User: A lysine sits on one helix of this target, with an arginine beside it and acidic residues a turn away on either side. The protein is a small-conductance mechanosensitive channel from Paracoccaceae, possibly just one domain, and the binder is a nanobody.

Target sequence: MPNSEIWNQVITNYSVYDTRRAEWTFGVGYGSNLAEAERVIRDTILSDERSKTEPEPFIQVNNLGESSVDFLVRVWVSSADHFQYQADMKRKVKEALDANGIEIPFPARTLYQVGPE

Starting nanobody: QVQLQESGGGLVQAGGSLRLSCAASGRTSSISAMGWFRKAPGKEREFVAAILSRGGDTYYADSVKGRFAFSRDNAKNTVYLQMNSLKPEDTAVYYCVAVDYYIYNLENEKLYQYWGQGTQVTVSS

The predicted pose of the binder on its target:
Amino acid sequence: MPNSEIWNQVITNYSVYDTRRAEWTFGVGYGSNLAEAERVIRDTILSDERSKTEPEPFIQVNNLGESSVDFLVRVWVSSADHFQYQADMKRKVKEALDANGIEIPFPARTLYQVGPE
Amino acid sequence: QVQLQESGGGLVQAGGSLRLSCAASGRTSSISAMGWFRKAPGKEREFVAAILSRGGDTYYADSVKGRFAFSRDNAKNTVYLQMNSLKPEDTAVYYCVAVDYYIYNLENEKLYQYWGQGTQVTVSS
């Protein structure tokens, strides 16, 4: 029979350390004040204690899409926090942009219209 | 998933002082701002003060500026509202509030996610 203490020691010794990079793209409307949008994103990130500041968060417009100006955002966090942080921050940034009056347009997508409807 | 616990309310004579405390628990690492609102009988709820987690900047309603001081103990996830030179018009239920995303308009009560139960402050003449 496998010894449960041995399995527990193996699990305890398994090390996923260090940091992982969280990354998102946040789109804002073309009529938006981009400096204010960047500030809202940055301040939301930096207020979360999980956000590492070394390396510094990367926040820049990196794409002009069909309906949005897209910010590429990269933040380092502990590997243990990465999954929850990625999800949490997507919500928090979306809510922060909304609360500060910054438009978040729908993603562009192909519409299929079948028949005369 | 943040809980807020107020304490320090009570009865005080006009000109006196009280110190309110608000302890945050739960997912406190994500708090962006904390603040205080108050509700007096027959009045709308009003902003009192706020503190930003980043930088620790504080903001006050004009009616309390210079008399109230807001501070934070980061190690304990606790904020304090020192209330000096109290007036009967400061009588209200004081609510601790928090939000986990950045808000530009700190005075807008609708933007805060978490609310404490309130603590009564009564200033007698």
């Amino acid at each position: 029979m496998p010894n449960s203490e041995i399995w527990n020691q193996v699990i305890t010794n398994y090390s996923v350390y260090d940091t992982r990079r969280a990354e998102w793209t946040f789109g804002v409307g073309y009529g938006s004040n981009l400096a204010e949008a960047e500030r809202v994103i940055r301040d939301t990130i930096l207020s979360d204690e999980r956000s590492k500041t070394e390396p510094e968060p990367f926040i820049q417009v990196n794409n002009l899409g069909e309906s949005s100006v897209d910010f590429l955002v990269r933040v380092w966090v502990s590997s243990a926090d990465h999954f929850q942080y990625q999800a949490d921050m997507k919500r928090k940034v979306k809510e922060a942009l909304d609360a500060n009056g910054i438009e978040i347009p729908f993603p562009a997508r192909t519409l299929y219209q079948v028949g005369p409807e | 998933q943040v809980q807020l616990q107020e304490s320090g309310g009570g009865l005080v004579q006009a000109g006196g002082s009280l110190r309110l405390s608000c302890a945050a628990s739960g997912r406190t690492s994500s708090i962006s701002a904390m603040g205080w609102f108050r509700k007096a009988p027959g009045k709308e709820r009003e902003f009192v003060a706020a503190i930003l987690s980043r930088g620790g900047d504080t903001y006050y309603a004009d009616s309390v500026k210079g008399r109230f001081a807001f501070s934070r103990d980061n190690a304990k996830n606790t904020v304090y509202l020192q209330m000096n030179s109290l007036k009967p018009e400061d009588t209200a239920v004081y609510y601790c509030v928090a939000v986990d995303y950045y808000i530009y308009n700190l005075e807008n009560e609708k933007l805060y996610q978490y609310w404490g139960q309130g603590t009564q402050v009564t200033v007698s003449s």

How should I read the effects of swaps in the nanobody?

Expert: All structures and outcomes here come from a prediction model, so real binding may differ. Each mutant is built on the running best and compared with it. Numbering is sequential along each chain, not an antibody scheme.

User: Take S53R in CDR2, where the serine has no steady contact with the target. What is the impact on binding strength?

Expert: Predicted binding strength is essentially unaffected, so the swap is not kept. The arginine forms a salt bridge with target Glu49 and a hydrogen bond to the backbone of target Ser47. Exposed charge pairs compete with water, which may explain the lack of gain.

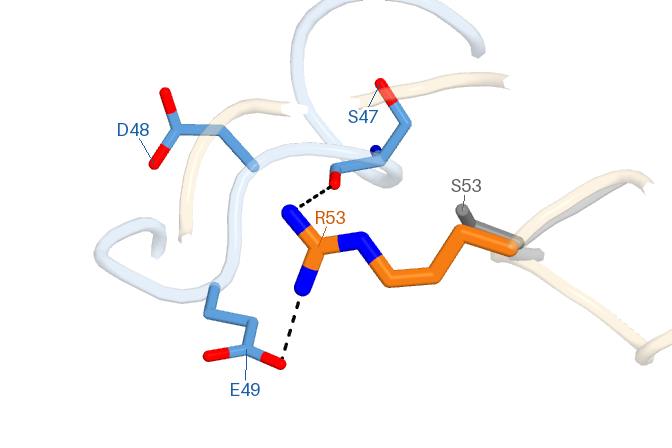
S53R near target Ser47, Asp48 and Glu49, with the old side chain gray, the new one orange and target residues blue. Here and below, any dashes link polar atoms that lie close in one sampled model; the discussion ignores those that don't recur across predictions.

User: In CDR3, Tyr102 rests against target Val40, Asp43 and Thr44, with backbone hydrogen bonds to Thr44 and Asn100. Does Y102M improve, impair or maintain binding?

Expert: It likely maintains it, by prediction, and the starting design stays. Methionine still covers target Asp43 and Thr44 but gives up Val40 and the bond to Thr44. Meanwhile binder Tyr104 bonds to target Asp43 and binder Arg27 meets target Gln84, perhaps offsetting the losses.

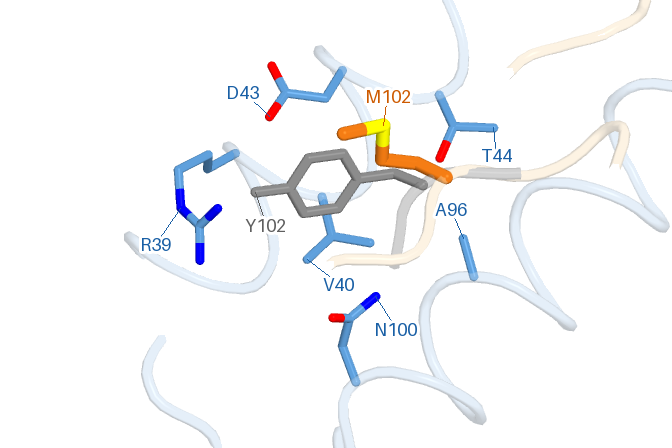
Y102M among target Arg39, Val40, Asp43, Thr44, Ala96 and Asn100.

User: Rate R27H, S30E, I31Q and Y104L together for affinity. Arg27 pairs with target Asp88, though it lies near the like-charged Arg50. Ser30 and Tyr104 make backbone hydrogen bonds to target Lys92 and Asn100 respectively, and Ile31 grazes target Ser47.

Expert: Strongly negative, the prediction says. The nanobody can no longer be placed reliably. Losing the arginine's salt bridge could contribute, but no single swap can be blamed.

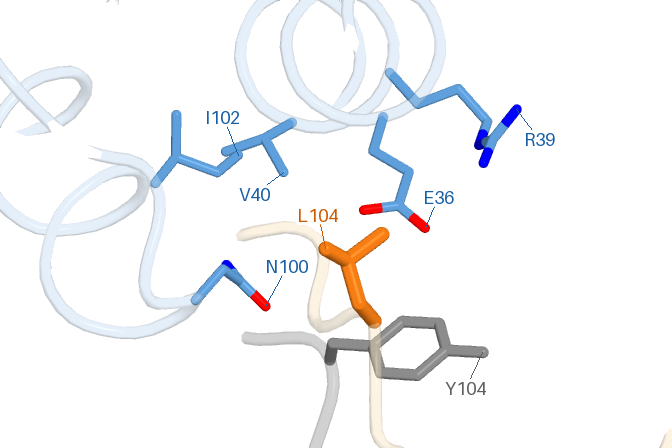
Y104L near target Glu36, Arg39, Val40, Asn100 and Ile102.

User: Is binding worse or better with I31H alone? That CDR1 isoleucine only brushes target Ser47.

Expert: Much worse, as modelled, with no dependable docking position. So faint a contact doesn't explain it; the isoleucine may instead support the shape of its own loop.

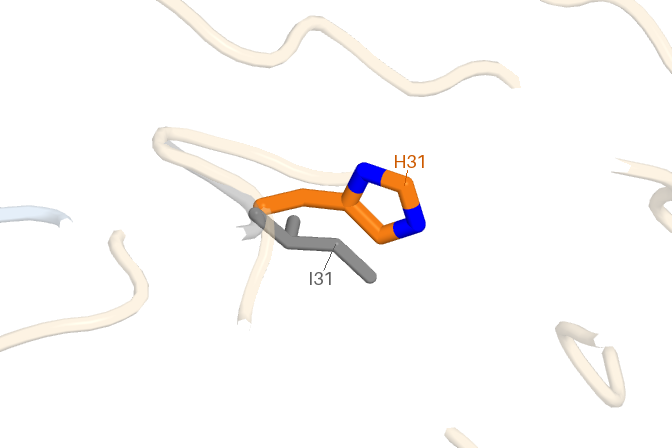
I31H, with no target residue close enough to be drawn.

User: Next come S30I, D100Q, I103M and Y104M. Asp100 forms a salt bridge with target Arg91 and lies against Lys92, with a backbone hydrogen bond to it, though the like-charged Glu95 is close. Ile103 skims target Ala99 and Asn100, while Ser30 and Tyr104 have their backbone bonds. Up, down or flat?

Expert: Predicted binding is sharply down, and the arrangement of the complex becomes uncertain. Glutamine lacks the charge to pair with target Arg91, one possible cause among several.

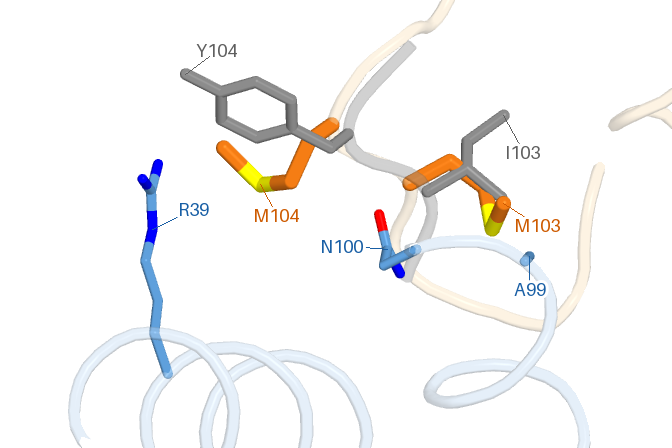
Y104M and I103M, laid onto the earlier design's pose, near target Arg39, Ala99 and Asn100.

User: Tyr101 lies across target Lys92, Glu95, Ala96 and Ala99, and Ser32 hardly reaches target Ser47. Asp100 and Tyr104 sit as before. After S32R, D100S, Y101V and Y104F, how well does the nanobody bind?

Expert: Probably far less well, since the model settles on no trustworthy complex. Serine removes a charge and valine covers less helix than tyrosine, but their effects can't be separated from the other swaps.

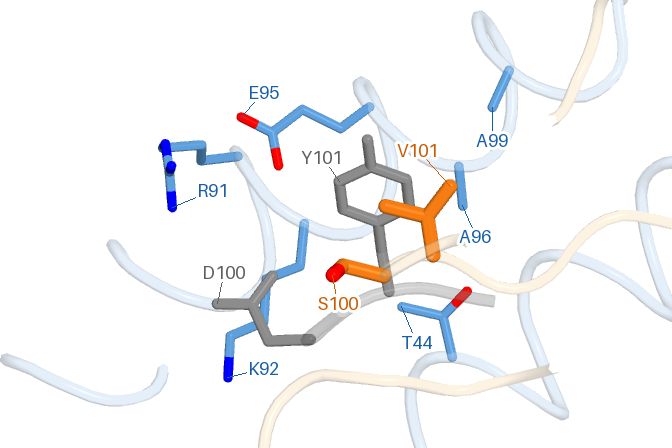
Y101V and D100S near target Thr44, Arg91, Lys92, Glu95, Ala96 and Ala99.

User: What does Y102G do to binding strength? The tyrosine covers target Val40, Asp43 and Thr44.

Expert: Computed binding strength decreases, and the placement is unreliable. Since methionine is tolerated here, the position seems to need a substantial side chain, though not necessarily a ring. Glycine may also loosen the loop.

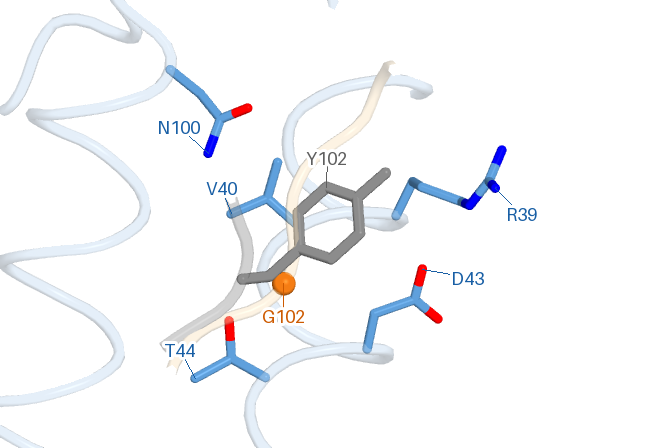
Y102G near target Arg39, Val40, Asp43, Thr44 and Asn100.

User: Estimate the effect of I31S with Y101N. Ile31 is at the fringe of target Ser47, and Tyr101 spans the helix from target Lys92 to Ala99.

Expert: The pair likely impairs binding severely, with no convincing complex predicted. Both swaps trade a large, mostly nonpolar side chain for a small polar one, and either could be responsible.

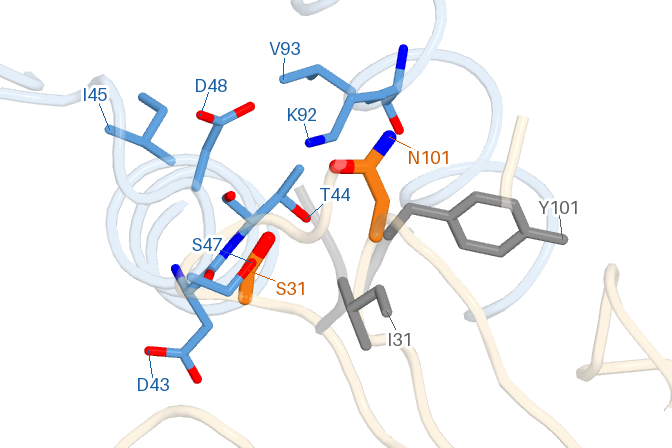
Y101N and I31S, laid onto the earlier design's pose, near target Asp43, Thr44, Ile45, Ser47, Asp48, Lys92 and Val93.

User: Gln113, late in CDR3, makes only glancing contact with target Arg91 and Glu95. Is Q113D positive, negative or null for affinity?

Expert: Very negative, most likely, as the model loses any clear binding mode. An added acid near target Glu95 may be repelled, even with Arg91 nearby.

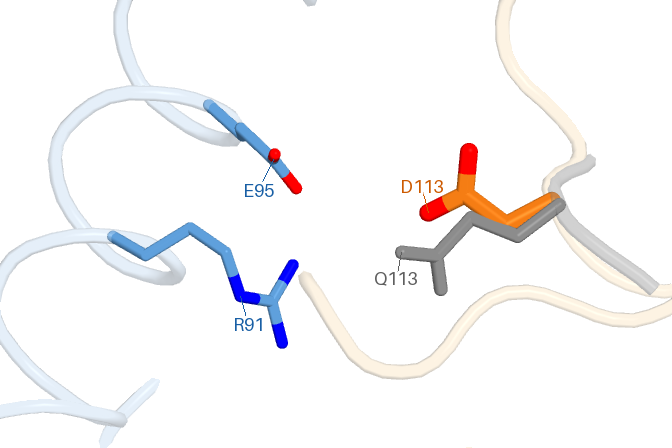
Q113D beside target Arg91 and Glu95.

User: Is binding worse or better with D100Y? The aspartate pairs with target Arg91 and sits against Lys92.

Expert: It is expected to be far worse, with no reliable fit. Tyrosine cannot make the salt bridge, and its ring may be too large for the space.

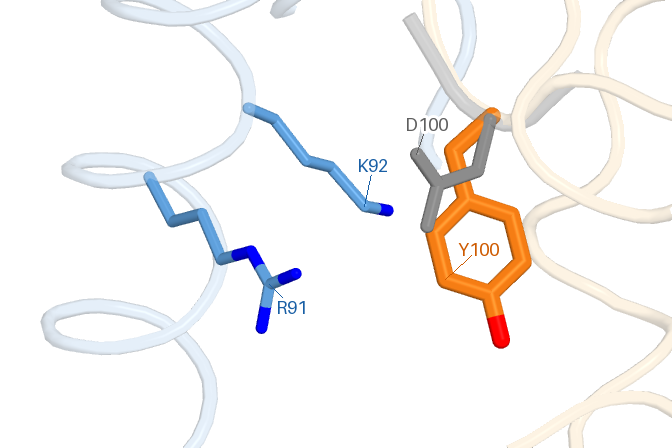
D100Y beside target Arg91 and Lys92.

User: Now S32A with Y102M. Ser32 is just within reach of target Ser47, and Tyr102 sits on target Val40, Asp43 and Thr44. Up, down or flat?

Expert: Up, in the prediction, and this mutant becomes the running best. Met102 rests on target Asp43 and Thr44 and keeps both backbone bonds, while binder Tyr104 gains a hydrogen bond to target Asp43. Y102M alone is neutral, so the alanine seems to matter, at least in this pairing. It still only grazes target Ser47, so its own contacts don't say why.

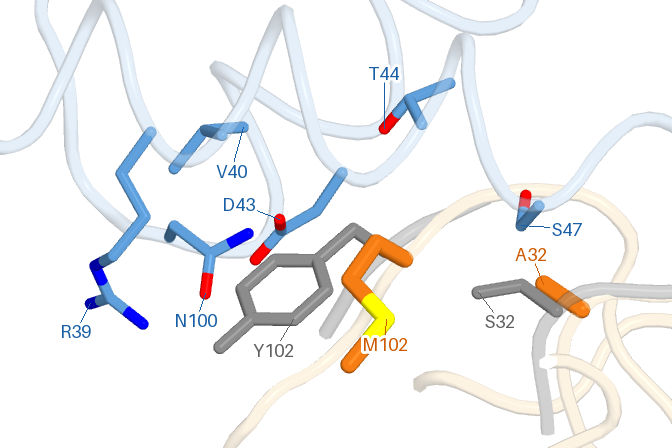
Y102M and S32A near target Arg39, Val40, Asp43, Thr44, Ser47 and Asn100.

User: Ser30 bonds through its backbone to target Lys92, and Leu111 leans on target Ala99. How well does the nanobody bind after S30G and L111R?

Expert: Probably less well, according to the model, so neither is kept. Gly30 retains the bond, and Arg111 still touches target Ala99 while adding a hydrogen bond to its backbone. Those contacts don't explain the drop. A floppier CDR1, or a charge against a nonpolar spot, might.

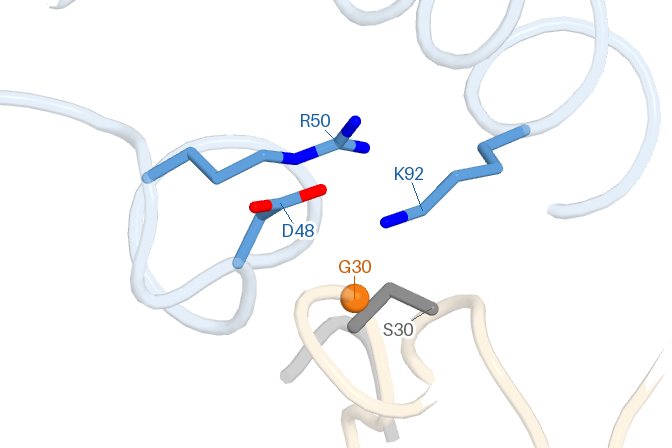
S30G near target Asp48, Arg50 and Lys92.

User: Identify the impact of S30D, D100E, Y101M and Y104H. Ser30 and Asp100 engage target Lys92, and Asp100 also pairs with Arg91. Tyr101 covers target Lys92, Glu95 and Ala96. Tyr104 now lies against target Arg39 and Asn100 and bonds to Asp43.

Expert: Predicted binding strength falls steeply, and the docking is in doubt. Both tyrosines go at once, which plausibly costs packing, but the other swaps may share the blame.

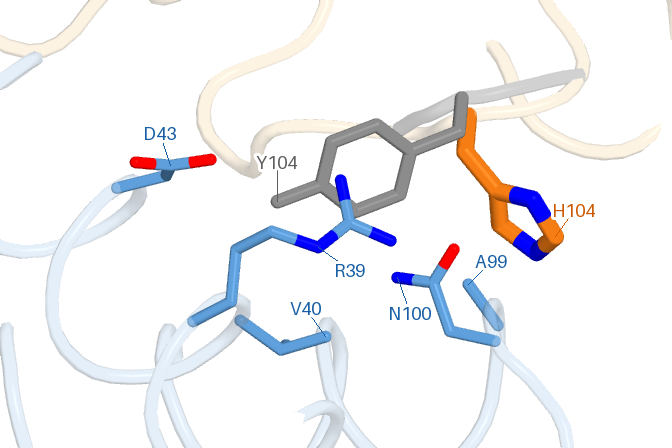
Y104H, laid onto the earlier design's pose, near target Arg39, Val40, Asp43, Ala99 and Asn100.

User: In CDR1, Ser29 sits against target Glu49, and their backbones share a hydrogen bond. Does S29Y improve, impair or maintain binding?

Expert: It likely improves it greatly, by prediction, and becomes the running best. Tyr29 keeps the backbone bond and lies against both Glu49 and Arg50 of the target, and binder Ser30 gains a further hydrogen bond to target Lys92. The broad ring probably suits the long side chains of this target loop.

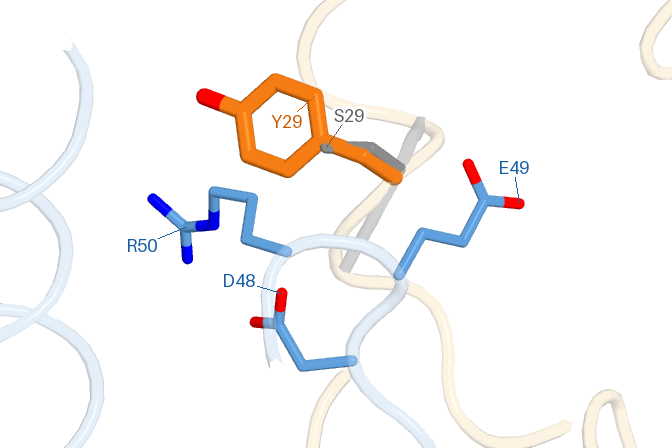
S29Y beside target Asp48, Glu49 and Arg50.

User: Rate A33I, S53R, G55A and E107P together. None of the old residues has a lasting contact with the target.

Expert: Positive for predicted affinity, and all four are carried forward. Among them only Arg53 engages the target, through packing and a salt bridge with Glu49. Binder Arg54 trades packing against target Leu46 for Ser47 and Asp48, bonding to the latter's backbone, and binder Tyr104 loses touch with target Val40. S53R alone is neutral on the starting design, so it can't simply take the credit; the others may help by shaping the loops.

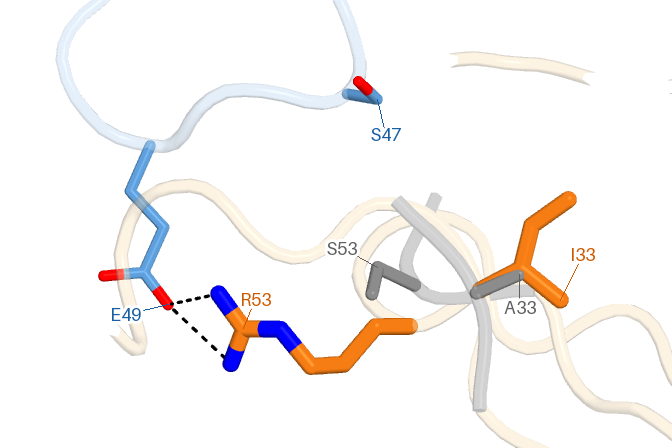
S53R and A33I near target Ser47 and Glu49.

User: Is binding worse or better with D100E by itself? Asp100 still pairs with target Arg91 and touches Lys92, close to the like-charged Glu95.

Expert: Worse, as computed, so aspartate stays. Glutamate keeps the salt bridge and the Lys92 contacts and escapes target Glu95. However, binder Tyr101 shifts from target Lys92 to Thr44, binder Met102 stops packing against Thr44, and binder Arg27 nears the like-charged target Arg91. The longer side chain seems to displace its neighbors, so size appears to matter as well as charge.

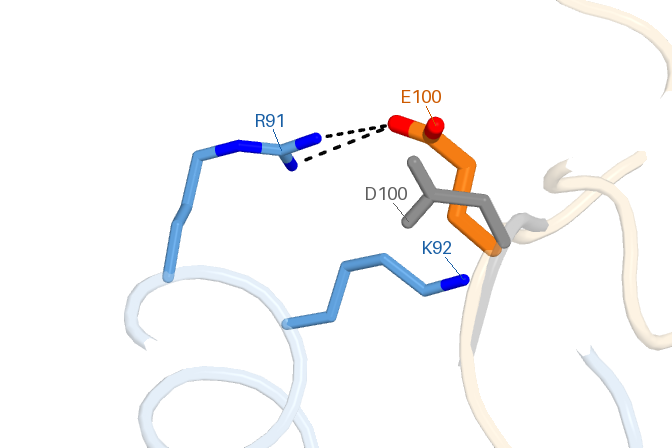
D100E beside target Arg91 and Lys92.

User: Which design comes out best overall?

Expert: The one carrying S29Y, S32A, A33I, S53R, G55A, Y102M and E107P. It is predicted to bind far better than the start, with a confidently modelled interface.

Final nanobody: QVQLQESGGGLVQAGGSLRLSCAASGRTYSIAIMGWFRKAPGKEREFVAAILRRAGDTYYADSVKGRFAFSRDNAKNTVYLQMNSLKPEDTAVYYCVAVDYMIYNLPNEKLYQYWGQGTQVTVSS

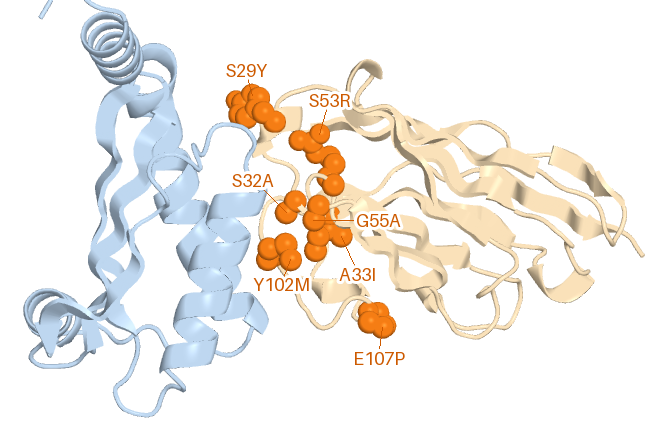
The whole final complex, with the target pale blue, the binder pale orange and the side chains that differ from the start as orange spheres.

User: So what does this target want from a binder?

Expert: The predictions favor a short acid at binder position 100, against target Arg91 and Lys92, and a substantial side chain at 102, methionine or tyrosine, over target Asp43 and Thr44. The best design keeps Tyr101 along the target's Lys92 helix and Tyr104 by target Arg39, Asp43 and Asn100, though neither is ever swapped alone.

On the target's Glu49 and Arg50 loop, tyrosine at binder position 29 gives the clearest predicted gain. Binder Arg53 and Arg54 complement that loop's acids, while Arg27 pairs with target Asp88 and Ser30 bonds to target Lys92.

The predictions argue against glycine at binder position 102, a longer or aromatic residue at 100, an acid at 113 and histidine in place of Ile31. Those last two positions scarcely touch the target at the start, so a faint contact does not make a residue safe to replace.